# Side-chain replacements in a minibinder against dephospho-CoA kinase

The starting design is a 78-residue helical minibinder that lays its third helix against dephospho-CoA kinase from Cyanobacteriota, the enzyme that completes coenzyme A synthesis. All structures and binding outcomes described here are predicted, and none has been measured.

Target sequence: MEKKDNKLIIGLTGGIATGKSTVSNYLTEKYLIPVLDADLIAREAVTINSPIFYNIINRYGEKILLSNGNLNREKLGKIIFNNKQEKTWLENQIHPFVFDSLQSQIKILSNSLIILSIPLLFEAKMTNLVNQIWVVSCDFSTQLNRLKIRNNLTENEAISRINSQMPLTQKLELADIIIDNNKNLADLHRQIDLIMSSKFYKN

Starting design: DEELVRALREAVERHGGPWPGPPPSEEGLRELLDLRARALEFLRTSDADEDTIAVVADSAADISSAIRHVEAYLAAQR

Predicted starting complex, target first:
């Protein structure tokens, strides 16, 4: 039986360390909305024996592997952190897989409301997958402090990572809904509950 | 609380793991989310600052951040 496209597909994104996963976890836990997580799919893309896994080995050699045969994430991370061309190459390997996987999973799911959690929704040009865009936002100082805590970074390292992404202000201009994460967790949940109380998001 | 840290570490070994390991199973993800919720409750009752709470709340399938922060609070309570 073929399904009709009556689904509301929400692209959930934000800036680095702004709290995208906090929002998606709450939507799953309280509202039981299916969330398709681009980061988890990206892990699948580079599993042992995948085509992307072999392309990585061909490019960097077997020294990119751990003794157990899995990719050395730390070494790969250092390579792409220090070289923009290598970062672009790796993204070009992964993004098409993630796009195709998201598209396929949307088609299979029967739910009327689906969240795509995609940190790089705009940068990876995945907006064609979604009907609405939700952006999780916080002030630069909050973002900076939380990133420093999360990754145990110096201030300069954290600033560099924030500045490597599309400016959050540009993402906010494209958002259908902005979720503010400058305050406590209770306030964040209150905002989500208010959004979800609309009949537009029921079913 | 030392039991919470042990449970978190055991769950990471079973289901989480570092990238680029496979994504956790649905059952594993539920266990990881439950442990994250318990870590958040511990941190709230321990008067952790809001940015620390926010960082732990923002943990996806990888709960390493939750483990590190719970461990730090246990060590600091001597």
């Amino acid at each position: 039986m073929e399904k009709k496209d009556n689904k509301l597909i929400i692209g959930l994104t934000g800036g680095i360390a702004t709290g995208k996963s906090t929002v998606s976890n709450y939507l799953t836990e309280k509202y039981l909305i299916p969330v398709l997580d681009a980061d988890l799919i990206a892990r699948e893309a580079v599993t042992i024996n995948s085509p992307i896994f072999y392309n990585i080995i061909n490019r960097y050699g077997e020294k990119i592997l751990l003794s157990n045969g899995n990719l050395n994430r730390e070494k790969l991370g250092k390579i792409i952190f220090n070289n923009k061309q290598e970062k672009t190459w790796l993204e070009n390997q992964i993004h098409p897989f993630v796009f195709d996987s998201l598209q396929s999973q949307i088609k299979i799911l029967s739910n009327s409301l689906i969240i795509l959690s995609i940190p790089l929704l705009f940068e990876a040009k995945m907006t064609n997958l979604v009907n609405q865009i939700w952006v999780v936002s916080c002030d630069f100082s909050t973002q900076l402090n939380r990133l420093k805590i999360r990754n145990n970074l110096t201030e300069n390292e954290a600033i560099s990572r924030i500045n490597s992404q599309m400016p959050l202000t540009q993402k906010l201009e494209l958002a259908d809904i902005i979720i503010d994460n400058n305050k406590n967790l209770a306030d964040l949940h209150r905002q989500i509950d208010l959004i979800m109380s609309s009949k537009f998001y029921k079913n | 609380d030392e039991e919470l840290v042990r449970a978190l570490r055991e769950a990471v070994e079973r289901h989480g793991g570092p990238w680029p390991g496979p994504p956790p199973s649905e059952e594993g993800l539920r266990e990881l989310l439950d442990l994250r919720a318990r870590a958040l409750e511990f941190l709230r009752t321990s008067d952790a600052d809001e940015d620390t709470i926010a960082v732990v709340a923002d943990s996806a399938a990888d709960i390493s951040s939750a483990i590190r922060h719970v461990e730090a609070y246990l060590a600091a309570q001597r």

On the binder's third helix, D51 forms a salt bridge with target R146, while A54 and V55 rest against that same arginine. Binder D58 hydrogen-bonds to the backbone of target K20, S21 and T22. A binder loop provides a second foothold, with W19, P20 and P23 meeting target R43, R73 and E44, respectively. Each replacement is made in the working design, the best binder so far.

## D51Y

With D51Y, the design ranks far worse than the start. The aspartate hydrogen-bonds to target N145 and pairs with R146, whereas the tyrosine variant cannot be placed reliably. A bulky, neutral ring probably cannot stand in for that charge pair.

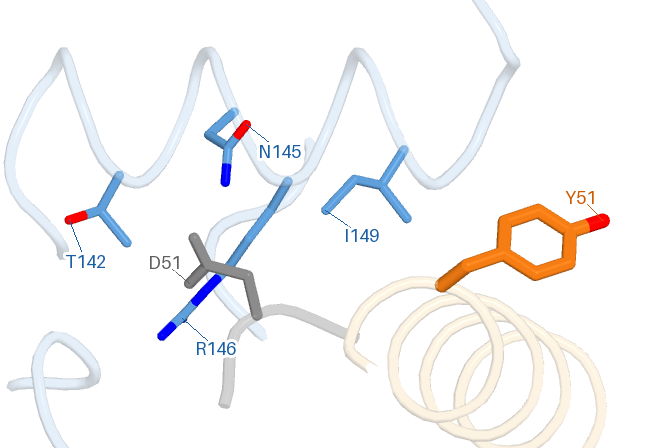
D51Y laid onto the earlier pose near target N145 and R146, with the old side chain gray, the new one orange and target residues blue. These views use one predicted model apiece and draw its polar contacts as dashes; the text counts only contacts that most of the models share.

## D58E and A61V

Together, D58E and A61V are expected to reduce affinity sharply, and no dependable pose emerges. Glutamate may be too long to repeat the aspartate's bonds to the target backbone, or valine may crowd a site where alanine only grazes target L40. The two effects cannot be separated.

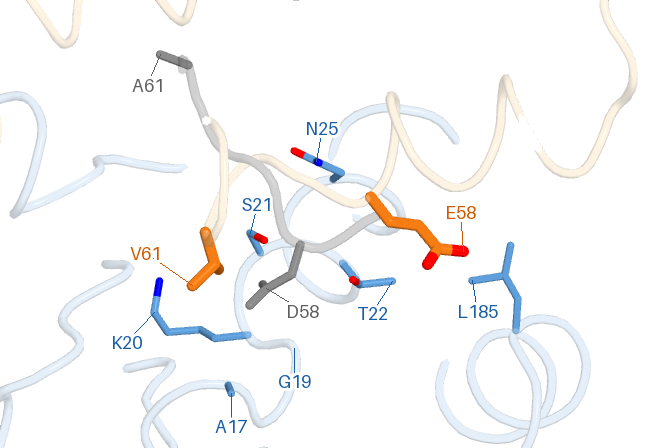
D58E and A61V beside target G19, K20, S21, T22 and N25.

## G17Y and A57Q

The pair G17Y and A57Q ranks better and gives the new working design. In the loop, tyrosine lies against target L40 and R43, where glycine only brushed R43. On the third helix, glutamine keeps the contact with target L185 but gives up those with T22.

The binder also shifts. Its A61 settles against target S21 and N25, its D58 rearranges its hydrogen bonds, and its P23 leaves target E44. Either larger side chain could be responsible for the gain.

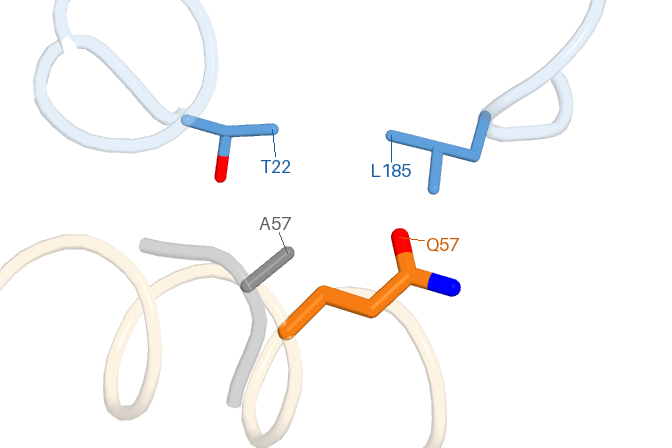
A57Q with target T22 and L185.

## R14Q and P22I

Combining R14Q with P22I ranks far worse, leaving the binder's placement uncertain. Binder R14, in the first helix, has no steady partner, and P22 hardly reaches target N70, so direct contacts do not explain the loss. Removing proline may loosen the loop.

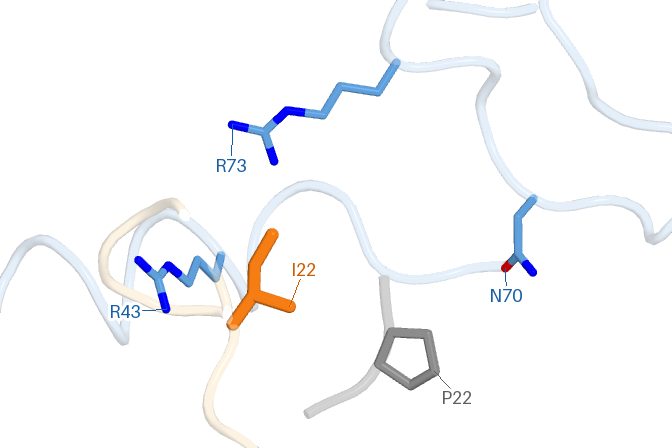
P22I laid onto the earlier pose near target R43, N70 and R73.

## A61G

On its own, A61G is predicted to reduce affinity greatly. The alanine sits against target S21 and N25, and with glycine no convincing complex forms. Losing the methyl group may cost both packing and helix stability in this background.

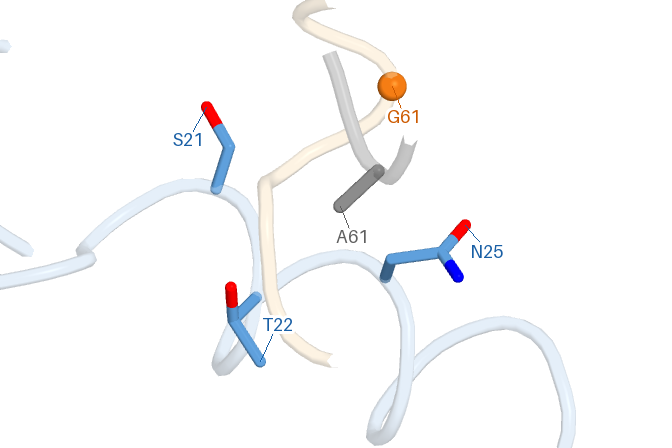
A61G laid onto the earlier pose beside target S21, T22 and N25.

## H15Y

The H15Y design ranks far better and is carried forward. Histidine at this first-helix position makes no lasting contact, and tyrosine only skims target L40 and R43. Elsewhere, binder V5 gains contact with target I149 and R150, and the backbone of binder E13 bonds to target R73, although binder Y17 leaves target L40. The benefit may be indirect, through better seating of the first helix.

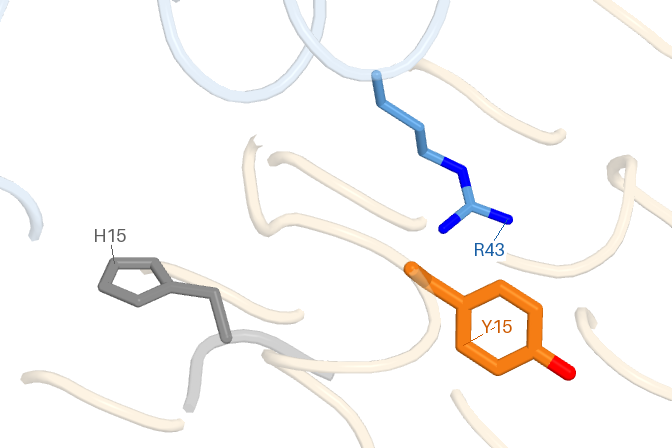
H15Y near target R43, with the old binder laid onto the new pose.

## Q57A

The reversion Q57A ranks far worse. Alanine still meets target L185 and regains a backbone hydrogen bond to T22, but the binder moves and loses the recent contacts of its V5 and E13. New loop contacts with target R73 and a salt bridge from binder R36 to target E29 do not compensate. Glutamine therefore seems to help set the binder's orientation.

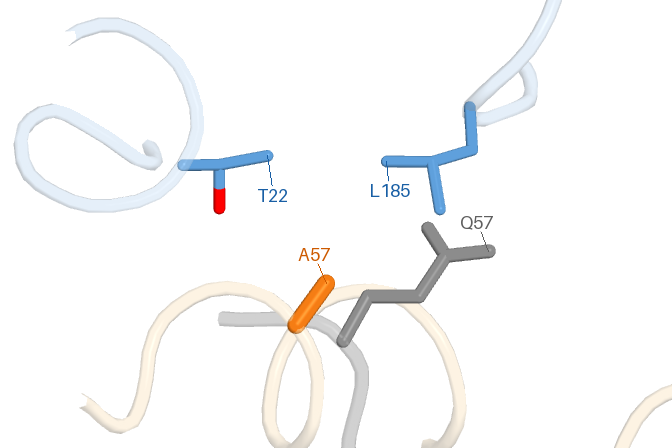
Q57A with target T22 and L185.

## E2R and A66T

E2R with A66T leaves the ranking essentially unchanged, and neither is kept. Binder position 2 has no stable target contact with either charge, and position 66 only grazes target L40 as alanine or threonine. Contacts from binder E13 to target R73 and binder W19 to target I80 lapse without evident cost.

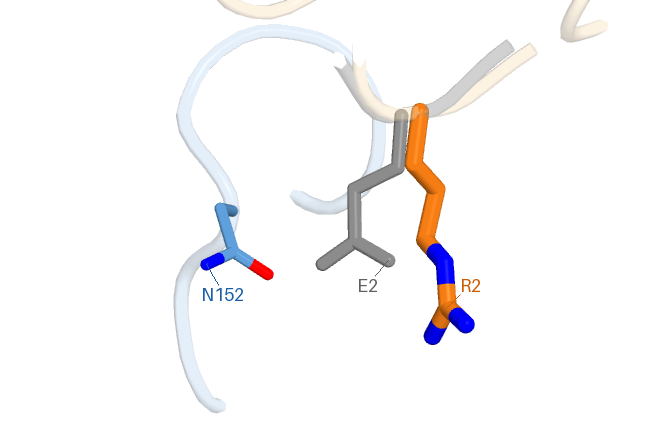
E2R with target N152.

## Q57K and S65T

A large loss of affinity is expected from Q57K with S65T. Lysine preserves the contact with target L185, while threonine loses the serine's hydrogen bond to target D37. That lost bond, a branched side chain within the helix, or the added charge could each contribute.

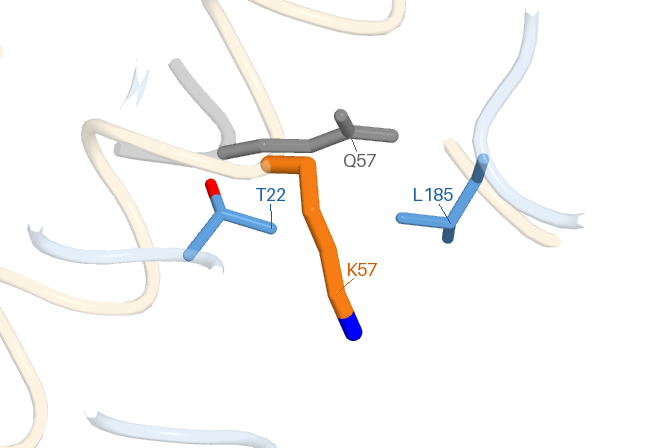
Q57K with target T22 and L185.

## R9Y and D51R

The design carrying R9Y and D51R ranks far worse. In the first helix, tyrosine removes a positive charge near target R150 and hydrogen-bonds to N151, which looks favorable. Arginine at binder position 51, however, abolishes the salt bridge with target R146, and binder A54 and D58 also lose contacts. As with D51Y, removing the carboxylate is a plausible cause, though R9Y is not tested alone.

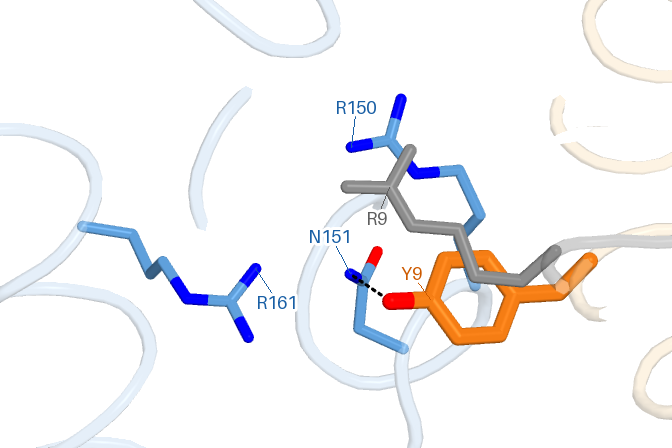
R9Y among target R150, N151 and R161.

## D49F and A54E

D49F and A54E together rank far worse, with no trustworthy pose. Binder D49, in a loop, only just reaches target I149, while A54 lies against target R146. Glutamate might seem a natural partner for arginine, but the space may admit only a small residue. Alternatively, phenylalanine may disturb the loop.

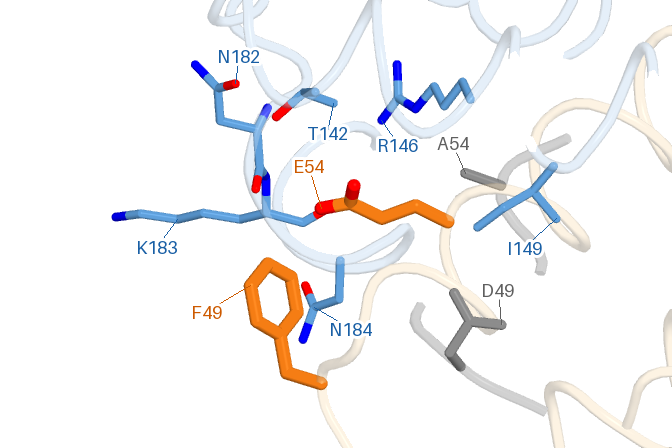
A54E and D49F near target T142, R146, I149 and N184.

## A61Q

A61Q is expected to reduce affinity substantially. Glutamine keeps the contact with target S21, reaches T22 and hydrogen-bonds to N25. Meanwhile, binder D58 loses its hold on target G19 and the backbone of S21 and T22. The longer side chain apparently gains its bonds at the expense of more valuable ones.

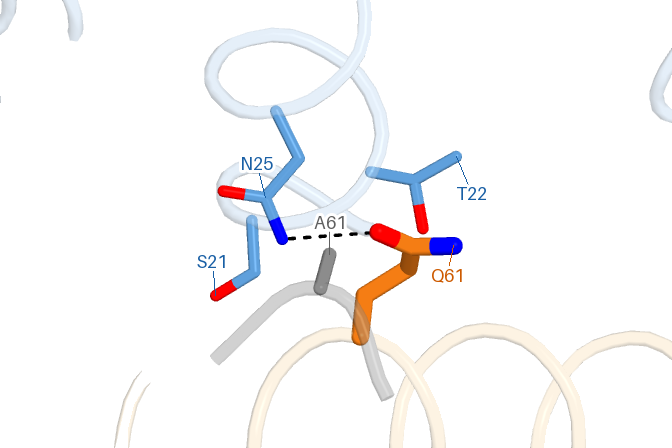
A61Q beside target S21, T22 and N25.

## Y17S and A61G

Made together, Y17S and A61G rank better, and both enter the working design. Tyrosine by now only brushes target D39 and R43, whereas serine bonds to R43 through its backbone. Glycine retains little contact with target S21 and N25, but binder Q57 and D58 both gain contacts with target T22. Binder E13 and W19 lose target R73, and binder S65 loses its bond to target D37.

A61G alone ranked far worse before H15Y was present, so its effect may depend on context, or Y17S may outweigh its cost.

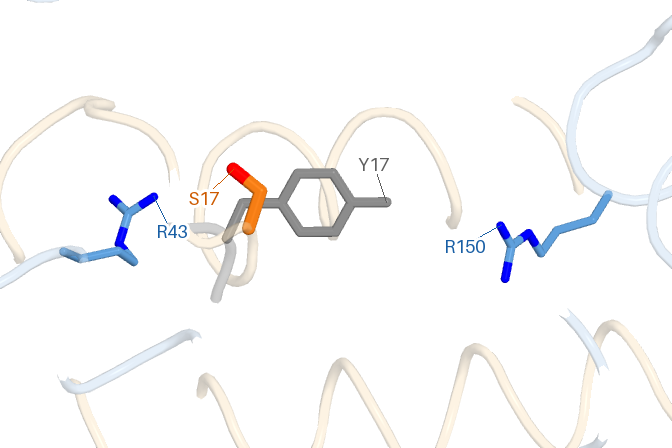
Y17S with target R43 and R150.

## P22Y

P22Y ranks worse than the working design. This loop position keeps its backbone hydrogen bond to target R43, but binder W19 loses its own, and binder P20 parts from target L76. Proline probably holds the loop in a shape that serves its neighbors, a reading that also fits the design containing P22I.

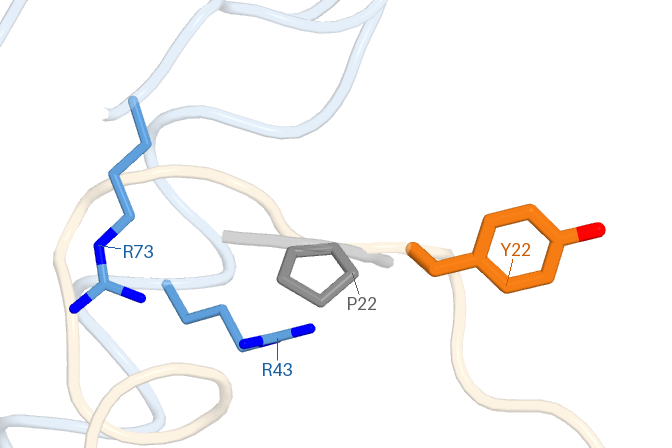
P22Y near target R43 and R73.

## G16A and W19G

Predicted affinity falls steeply with G16A and W19G, and the binder finds no reliable position. The tryptophan nestles against target I80, K87, L90 and E91, a broad contact that glycine cannot supply. Binder G16 lightly touches target D39, L40 and R43, and alanine might also hinder the turn out of the first helix.

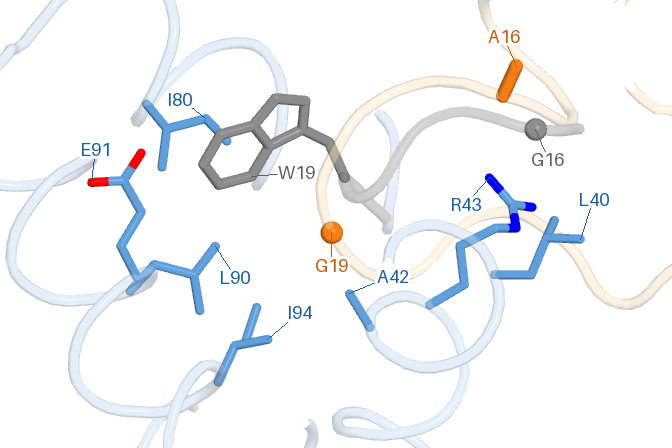
W19G and G16A laid onto the earlier pose near target L40, R43, I80, L90 and E91.

## H15Y, G17S, A57Q and A61G combined

The best design overall differs from the start by H15Y, G17S, A57Q and A61G. It ranks far better than the starting design, and its interface is predicted with confidence.

Final design: DEELVRALREAVERYGSPWPGPPPSEEGLRELLDLRARALEFLRTSDADEDTIAVVQDSAGDISSAIRHVEAYLAAQR

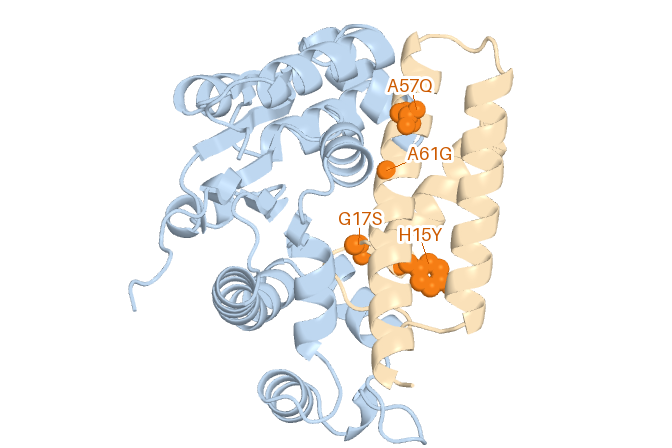
The whole final complex, with the target pale blue, the binder pale orange and side chains that differ from the start as orange spheres.

The predictions favor two aspartates on the binder's third helix: D51 to pair with target R146, and D58 to bond with the backbone of target S21 and T22. Between them, compact A54 and V55 suit the surface around target R146, and glutamine is preferred at binder position 57, against target T22 and L185. Binder position 61 does best when small, with glycine favored only alongside Y15 and S17.

At the second foothold, the models favor tyrosine at binder position 15, followed by a proline-rich loop that offers its backbone to target R43 and sets the large ring of W19 against target I80 and L90. They argue against replacing either aspartate, enlarging binder position 54 or 61, or removing W19 or P22, although the evidence for positions 19, 54 and 58 comes only from paired replacements. A new hydrogen bond is not expected to help if it displaces these anchors.